Side-chain changes in a nanobody against a Planctomycetota octanoyltransferase

The surface this nanobody covers on the octanoyltransferase from Planctomycetota spans an early strand, one face of the following helix, and the loop leading from that helix into the next strand. It mixes nonpolar patches with acidic side chains and arginines. All structures and outcomes described here are computed, not measured.

Target sequence: MTNLRLVNVAVMNSAVKTDSDVVLVESPGRVPFAEIHQHMLDLQAELGTAVDSDLRQRVLLFEPSPVVTLGSGAQGENSILEEAKLSQHGIDRYSVDRGGEATYHGPGQLLAYPVIQLQEHERDLHVLLRNLEEAILLTLGDWNIEGQRDEDNTGVWVGDSKIASVGLSVRRWVTGHGLALYVSGNQEPFQWIIPCGLKNCKITTMESLLGSSVEIPAVEARLKFHLLNLLNRTEVSS

Starting nanobody: DVQLVESGGGLVQPGGSLRLSCAASESTFGGKDMAWYRQGPGEQRELVAVIYVFSAPEYADSVKGRFTISRDNAKNMVYLLMSNLRPEDTAVYYCNRNRNGPWGQGTQVTVSS

Predicted structure:
Amino acid sequence: MTNLRLVNVAVMNSAVKTDSDVVLVESPGRVPFAEIHQHMLDLQAELGTAVDSDLRQRVLLFEPSPVVTLGSGAQGENSILEEAKLSQHGIDRYSVDRGGEATYHGPGQLLAYPVIQLQEHERDLHVLLRNLEEAILLTLGDWNIEGQRDEDNTGVWVGDSKIASVGLSVRRWVTGHGLALYVSGNQEPFQWIIPCGLKNCKITTMESLLGSSVEIPAVEARLKFHLLNLLNRTEVSS
Amino acid sequence: DVQLVESGGGLVQPGGSLRLSCAASESTFGGKDMAWYRQGPGEQRELVAVIYVFSAPEYADSVKGRFTISRDNAKNMVYLLMSNLRPEDTAVYYCNRNRNGPWGQGTQVTVSS
């Protein structure tokens, strides 16, 4: 698998690598989920329909406002156990087009949404989902946390506790959504939903496992490195 | 459909400055990347600058350090401050979301001694 991309570039183009290898990384820090989700949708649609566009592919790295999202596998309102607690805490719900079931996002989670145009050899969603999991596993390894995959479910676990969720949408071969890594913070809202179709899904965070503070920007730097490498993408020089 | 109106062009001496304005009709302007393009006589339109939603602006090498793109989301405006202008900056300037979008009339910038 190594060098195939370099051979293609050298054979087909005597210049440097193509724009298909390049992404703009946007890292706004804490952001309202509705704003960055709409931005993702706009990018996905525009990249999927544009011909000779100057629009760059993206990786969005952010910490969202509190939200419950309902993916394509969710049972609608049947994914909510504690409606009153969601309302009391001002946690809105959105139906989204990613794969998977219901999940919670909020402060202490690091989300990564690659919005990239898949080349023909990249068009295997199972491989993509496993690469997102691999980026998480490598990132956890940088903090000496050994995570595991599950054969039947996307995501990453440590023991019986889930530490990251993974889910994608693809439209006209442009990706959307991606992953959420649970770094820190109060993840109690997971108990108010049926996440990933699992009534007894235990949640953990990097801070909980390590017993000490973990800073989102430090995790973001490592996740960005691993994710770009696994997606075969290079960040735009600015 | 987004409608775009460019203004602020004119005749200026080399080394001078101009500020171009782009009025956009879309009410949710702040959620969009925006760009300036230019087209010289007999040339294709070329990208000059991009202002992103969540990232620093990007500039063509030919204008880097001399031009500044900015926005006012409350007024649905995008600006291009052009400094140290050169004769090769002579062009019709357009704002747009990307190369394939609808184009306005543009605004002429002429840099002449």

Numbering is sequential along each chain and follows no antibody scheme. Every change is made in the binder, and each trial builds on the running best, initially the starting design.

Trial 1. The changes are G31L, Y52W and R97K. Gly31 in CDR1 grazes target His39 and Asp42, Tyr52 in CDR2 rests on target Leu24 and Arg58, and Arg97 in CDR3 forms a salt bridge with target Glu46. Here the changes lower predicted binding sharply. No reliable pose emerges, so the loss cannot be traced to any one of them.

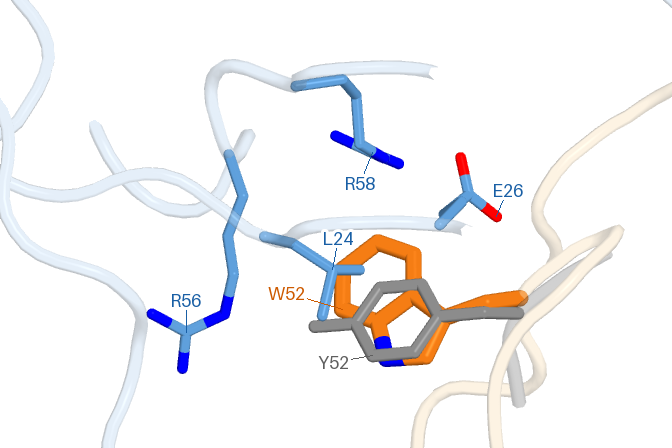
Y52W beside target Leu24, Glu26, Arg56 and Arg58, with the old side chain gray, the new one orange and target residues blue. Throughout, dashed lines are the polar contacts of just the one model drawn; the text counts only contacts that most of the models share.

Trial 2. Y52R replaces the same tyrosine, while R99Q removes a CDR3 arginine that pairs with target Asp54. Under these changes, predicted affinity moves downward. Arg52 keeps contact with target Leu24 but lies near the like charges of target Arg56 and Arg58, and Gln99 only brushes the acidic loop. The binder's Tyr37 and Phe54 also lose hydrogen bonds. Repulsion and the missing salt bridge may both contribute.

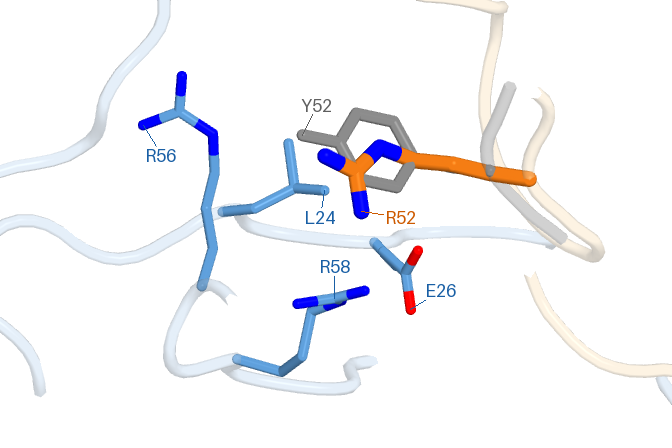
Y52R with target Leu24, Glu26, Arg56 and Arg58.

Trial 3. V53L, N98M and R99K are combined. Val53 in CDR2 lies against target His39; in CDR3, Asn98 scarcely reaches target Ser53 and Arg99 pairs with target Asp54. The variant looks, in prediction, like a better binder than the running best, and replaces it. Leu53 stays on the histidine. Met98 packs against target Asp54 and Leu55 and makes a backbone-to-backbone hydrogen bond with the former, while Lys99 pairs with target Asp52. The binder's Lys32 also gains a salt bridge with target Glu46. A closer fit along the loop is a plausible cause, though the credit cannot be divided.

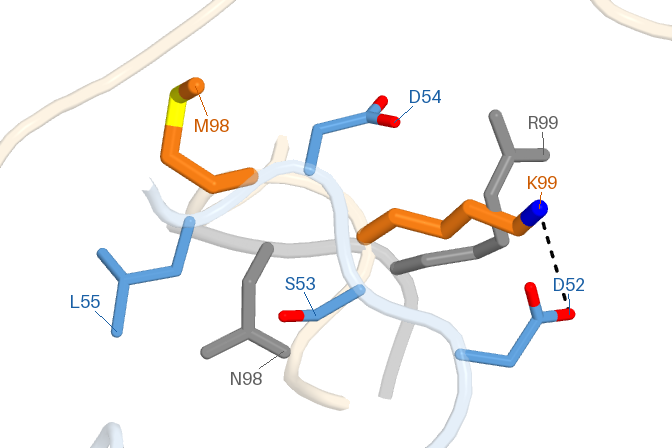
R99K and N98M with target Asp52, Ser53, Asp54 and Leu55.

Trial 4. This trial makes Y52Q, F54L and N100E. Tyr52 now hydrogen-bonds to target Arg56 as well as packing, and Asn100 in CDR3 touches target Ser53. Phe54 in CDR2 nestles among target Glu26, Pro28, Val31, Glu35, Ile36 and His39, its backbone hydrogen-bonded to Glu26. Carrying these changes, the binder is predicted to bind far worse than the running best. It has no dependable pose; losing both aromatic rings while adding an acid near an acidic loop could explain this.

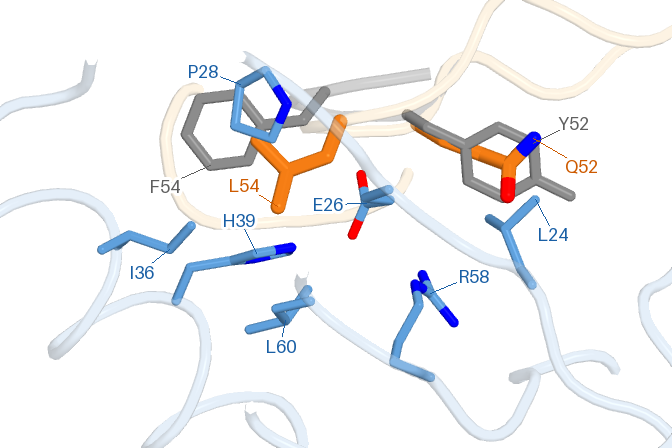
F54L and Y52Q, laid onto the earlier pose, with target Leu24, Glu26, Pro28, Ile36, His39 and Arg58.

Trial 5. Y52N, F54Y and N100M alter the same residues, which contact the target's strands, the pocket beside its helix and its loop, respectively. Binding is evaluated for the set, which hurts it greatly in prediction. The binder again cannot be placed with confidence. Keeping a ring at position 54 is evidently not enough in this combination.

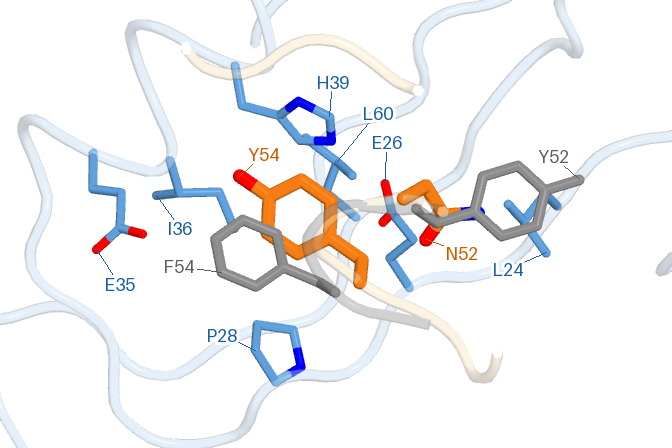
F54Y and Y52N, laid onto the earlier pose, with target Leu24, Glu26, Pro28, Ile36 and His39.

Trial 6. G31L and F54L replace the glycine, whose backbone now hydrogen-bonds to target His39, and the phenylalanine in the pocket. The pair, when compared with the running best, produces much looser predicted binding. The pose shifts, Leu31 only skims the helix, and Leu54 loses target Val31, Glu35 and Ile36 along with the backbone bond to Glu26. The binder's Lys99 also leaves target Asp52. Leucine probably fills the pocket less well, although its effect is not isolated.

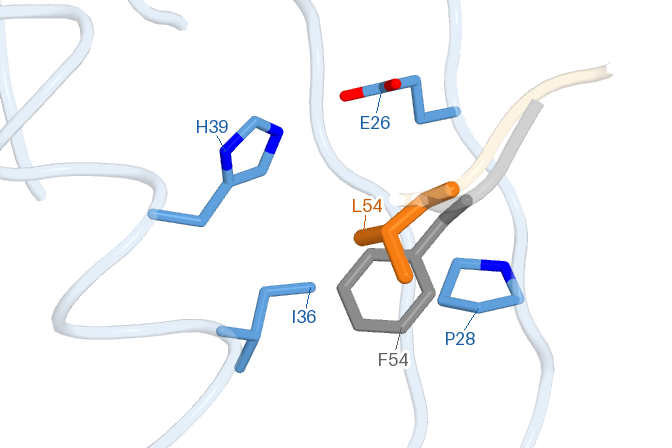
F54L, with the old binder laid onto the new pose, beside target Glu26, Pro28, Ile36 and His39.

Trial 7. Y52F removes only the hydroxyl of the tyrosine that packs on target Leu24 and Arg58 and hydrogen-bonds to target Arg56. Here the change lowers predicted binding. Phe52 retains Leu24 but engages neither arginine, and the CDR3 contacts rearrange. The position seems to need a polar tip as well as a ring, as suits a spot where a leucine adjoins charged residues.

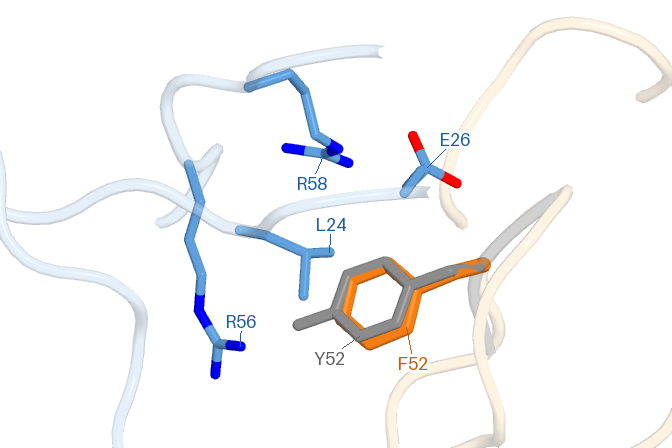
Y52F with target Leu24, Glu26, Arg56 and Arg58.

Trial 8. R97H and N100L both lie in CDR3, where Arg97 no longer holds a steady contact and Asn100 touches only target Ser53. Under these changes, the computed affinity moves upward, and the variant becomes the running best. His97 packs against and hydrogen-bonds to target Glu46. Leu100 spreads across target Glu46, Ala50, Ser53 and Leu55, plausibly burying nonpolar surface between helix and loop that asparagine leaves exposed. Either change, or both, may be responsible.

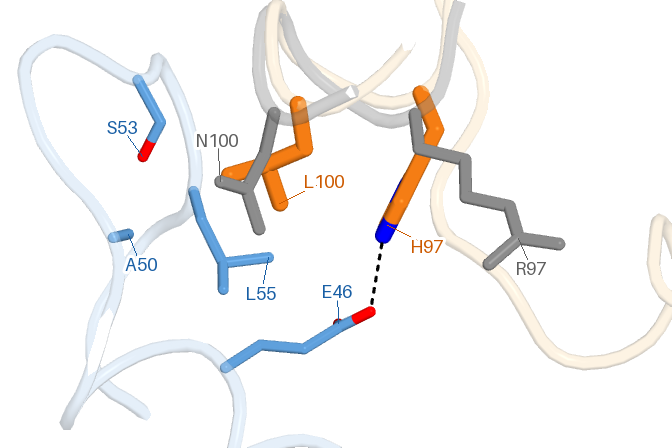
N100L and R97H with target Glu46, Ala50, Ser53 and Leu55.

Trial 9. S55M lengthens a small CDR2 residue that sits against target Leu24. The S55M variant is predicted to be a worse binder than the running best. Met55 keeps that contact and adds target Glu26, so the contacts alone do not explain the decline. A long, flexible, nonpolar chain may be ill suited to lying beside a carboxylate.

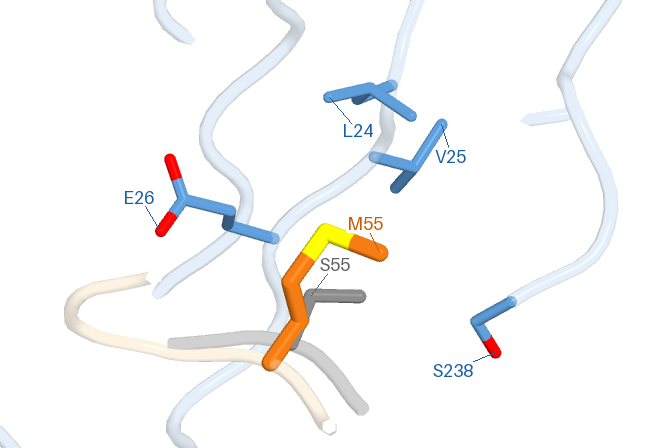
S55M with target Leu24, Val25, Glu26 and Ser238.

Trial 10. F54P replaces the residue whose ring occupies the pocket and whose backbone bonds to target Glu26. Carrying F54P, the binder is expected to bind far worse than the running best. No credible pose remains. Proline lacks both the large ring and a backbone amide hydrogen, and it constrains the loop, so packing, hydrogen bonding and CDR2 shape may all suffer.

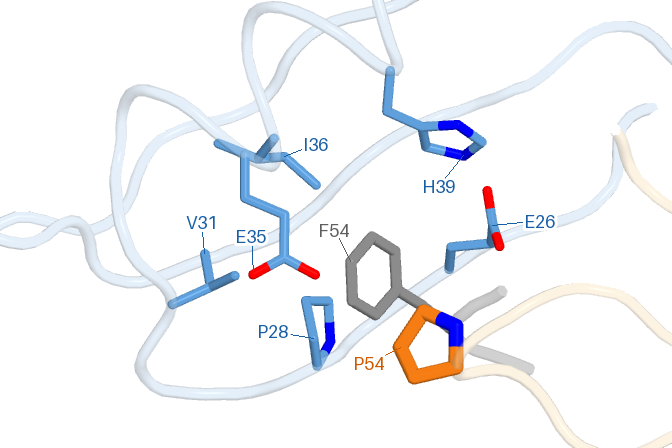
F54P, laid onto the earlier pose, with target Glu26, Pro28, Val31, Glu35, Ile36 and His39.

Trial 11. G31Y and L53F introduce rings around target His39, which Gly31 now just brushes and Leu53 packs against. On evaluation, the pair hurts predicted binding severely. Tyr31 reaches target Glu35, Gln38 and His39, and Phe53 stays on the histidine, but the pose moves. The binder's Asp33 approaches the like charge of target Glu26, while its Phe54, Ser55 and His97 lose packing. Together the rings may crowd the helix and displace the binder.

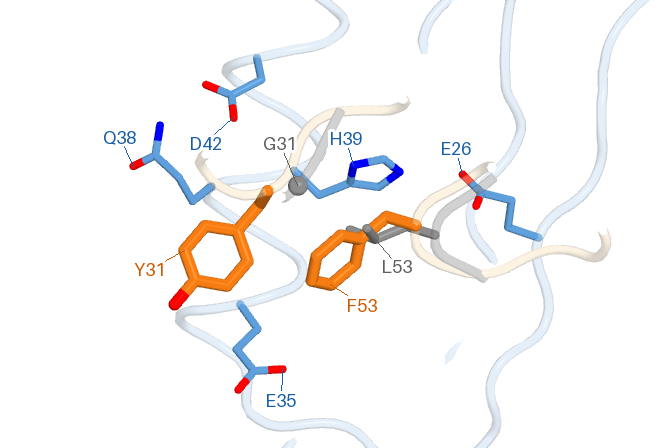
G31Y and L53F with target Glu26, Glu35, Gln38, His39 and Asp42.

Trial 12. F54Y, H97R and M98G alter the pocket phenylalanine, the histidine on target Glu46 and the methionine on target Asp54 and Leu55. These changes, compared with the running best, produce looser modelled binding. Tyr54 keeps the pocket contacts except target Glu35, and Arg97 forms a salt bridge with target Glu46. Gly98 preserves the backbone hydrogen bond but gives up the side-chain packing, a loss that may outweigh the new charge pair.

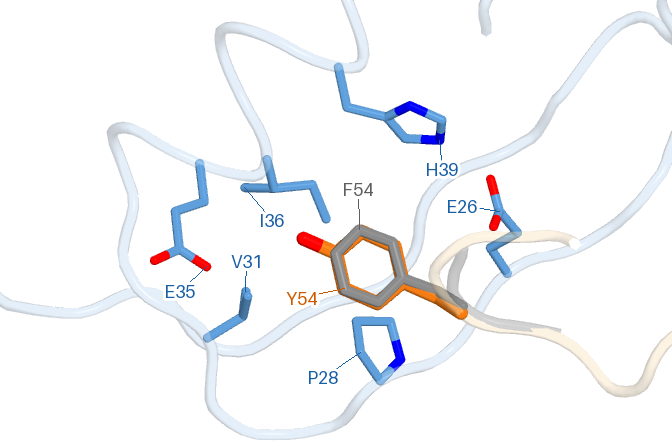
F54Y with target Glu26, Pro28, Val31, Glu35, Ile36 and His39.

Trial 13. D33F replaces the CDR1 aspartate that pairs with target Arg58, and F54L replaces the ring in the pocket. Here the changes lower predicted binding steeply. The model finds no trustworthy pose. Losing a salt bridge and pocket packing together is a likely cause, but their shares are unknown.

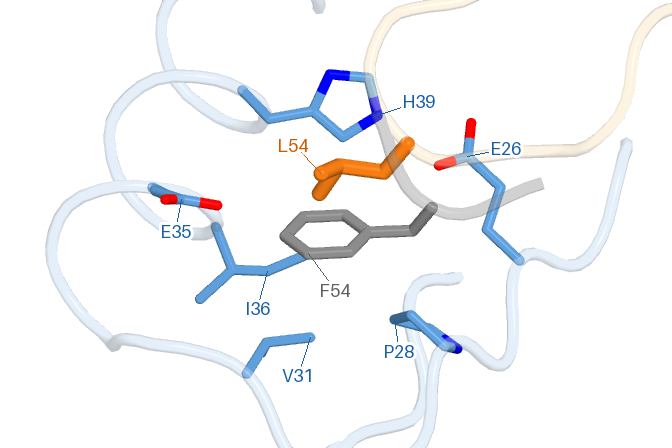
F54L with target Glu26, Pro28, Val31, Glu35, Ile36 and His39.

Trial 14. L53R and S55M change the CDR2 residues resting on target His39 and Leu24, respectively. Under this pair, predicted affinity moves far downward. Arg53 keeps the histidine contact and gains a salt bridge with target Glu35, while Met55 packs as in trial 9. Since S55M alone costs less, the arginine probably adds to the loss, for reasons the contacts do not reveal.

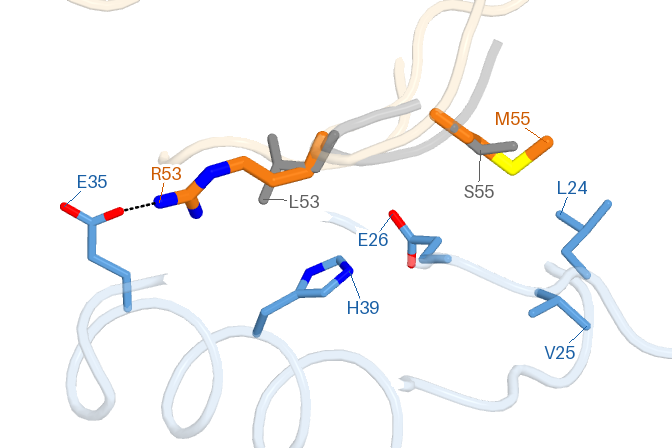
S55M and L53R with target Leu24, Val25, Glu26, Glu35 and His39.

Trial 15. G31R places a long, basic side chain where glycine makes only glancing contact with target His39. The G31R variant looks like a better binder in the computation and becomes the running best. Arg31 lies along target Gln38 and forms a salt bridge with target Asp42. Its flexible chain and positive tip probably suit this acidic helix face, offering a charge pair unavailable to leucine or tyrosine.

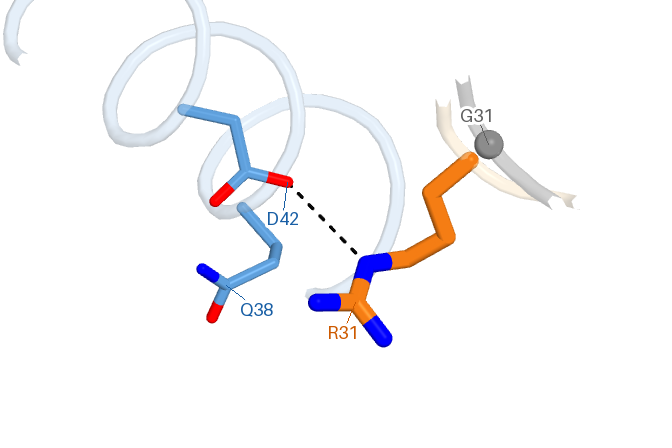
G31R with target Gln38 and Asp42.

Trial 16. Y52E and L53K put charges into CDR2, where Tyr52 contacts target Leu24 and Arg56 and Leu53 covers target His39. Carrying both, the binder is predicted to bind far worse than the running best. Its pose is uncertain. Although glutamate might complement the nearby arginines, the pair may sacrifice too much nonpolar packing.

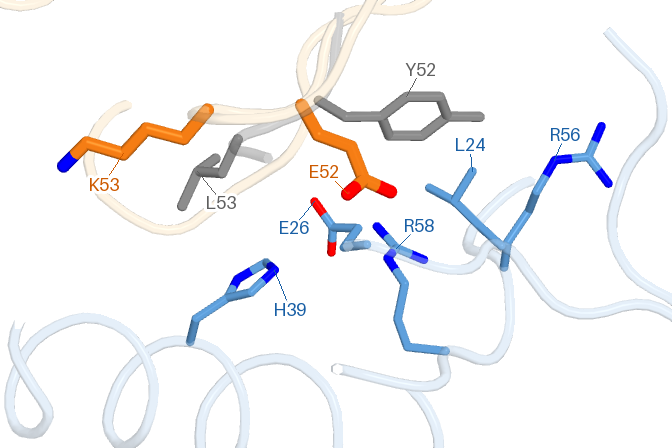
Y52E and L53K, laid onto the earlier pose, with target Leu24, Glu26, His39, Arg56 and Arg58.

Trial 17. Y52F removes the hydroxyl that reaches target Arg56, and M98R replaces the methionine lying on target Asp54 and Leu55. When binding is evaluated, the pair is predicted to hurt it. Phe52 touches only target Leu24. Arg98 keeps the packing and backbone bond and adds a salt bridge with target Asp54, but approaches the positive target Arg56. Y52F is already unfavorable alone in trial 7, so the arginine's own effect remains unclear.

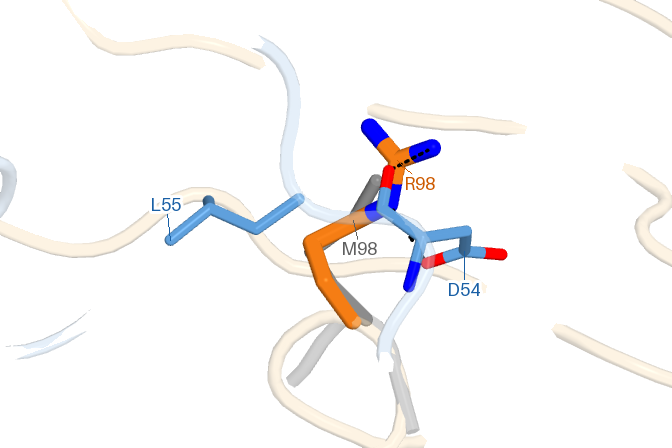
M98R with target Asp54 and Leu55.

The best design overall is that of trial 15, carrying G31R, V53L, R97H, N98M, R99K and N100L. It is predicted to bind far better than the starting design, with a confidently modelled interface.

Final nanobody: DVQLVESGGGLVQPGGSLRLSCAASESTFGRKDMAWYRQGPGEQRELVAVIYLFSAPEYADSVKGRFTISRDNAKNMVYLLMSNLRPEDTAVYYCNHMKLGPWGQGTQVTVSS

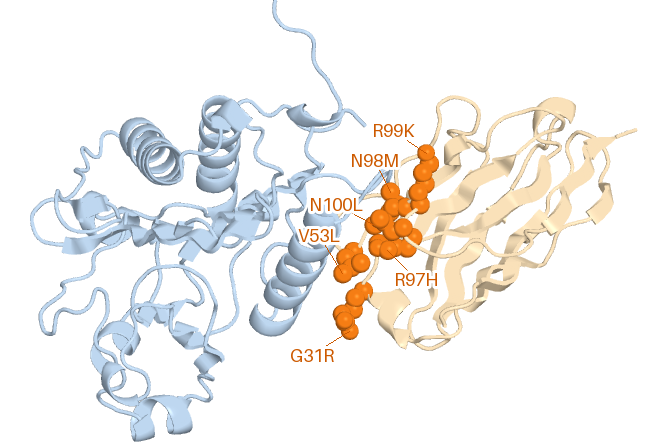
The final complex, with the target pale blue, the binder pale orange and side chains that differ from the start as orange spheres.

The predictions favor a binder that keeps its aromatic CDR2 core: Phe54 in the pocket lined by target Pro28, Val31, Ile36 and His39, and Tyr52 with its ring on target Leu24 and its hydroxyl toward target Arg56. Every variant replacing either fares worse. Beside them, the preferred residues are a moderate aliphatic Leu53 and a small Ser55.

Around this core, the models favor complementary charges. The binder's Arg31, Lys32 and Lys99 meet target Asp42, Glu46 and Asp54, and its Asp33 and Glu58 meet target Arg58 and Arg56. Of these pairings, only that of Arg31 is tested alone. In CDR3, the favored arrangement has His97 hydrogen-bonding to target Glu46 and nonpolar Met98 and Leu100 around target Leu55, though each arrives with other changes.

The predictions argue against proline at binder position 54 and methionine at 55 and, less certainly, against positive charge at 52 or 53 and paired rings at 31 and 53. An added contact or salt bridge does not by itself secure better predicted binding; the favored designs add theirs while leaving the CDR2 core in place.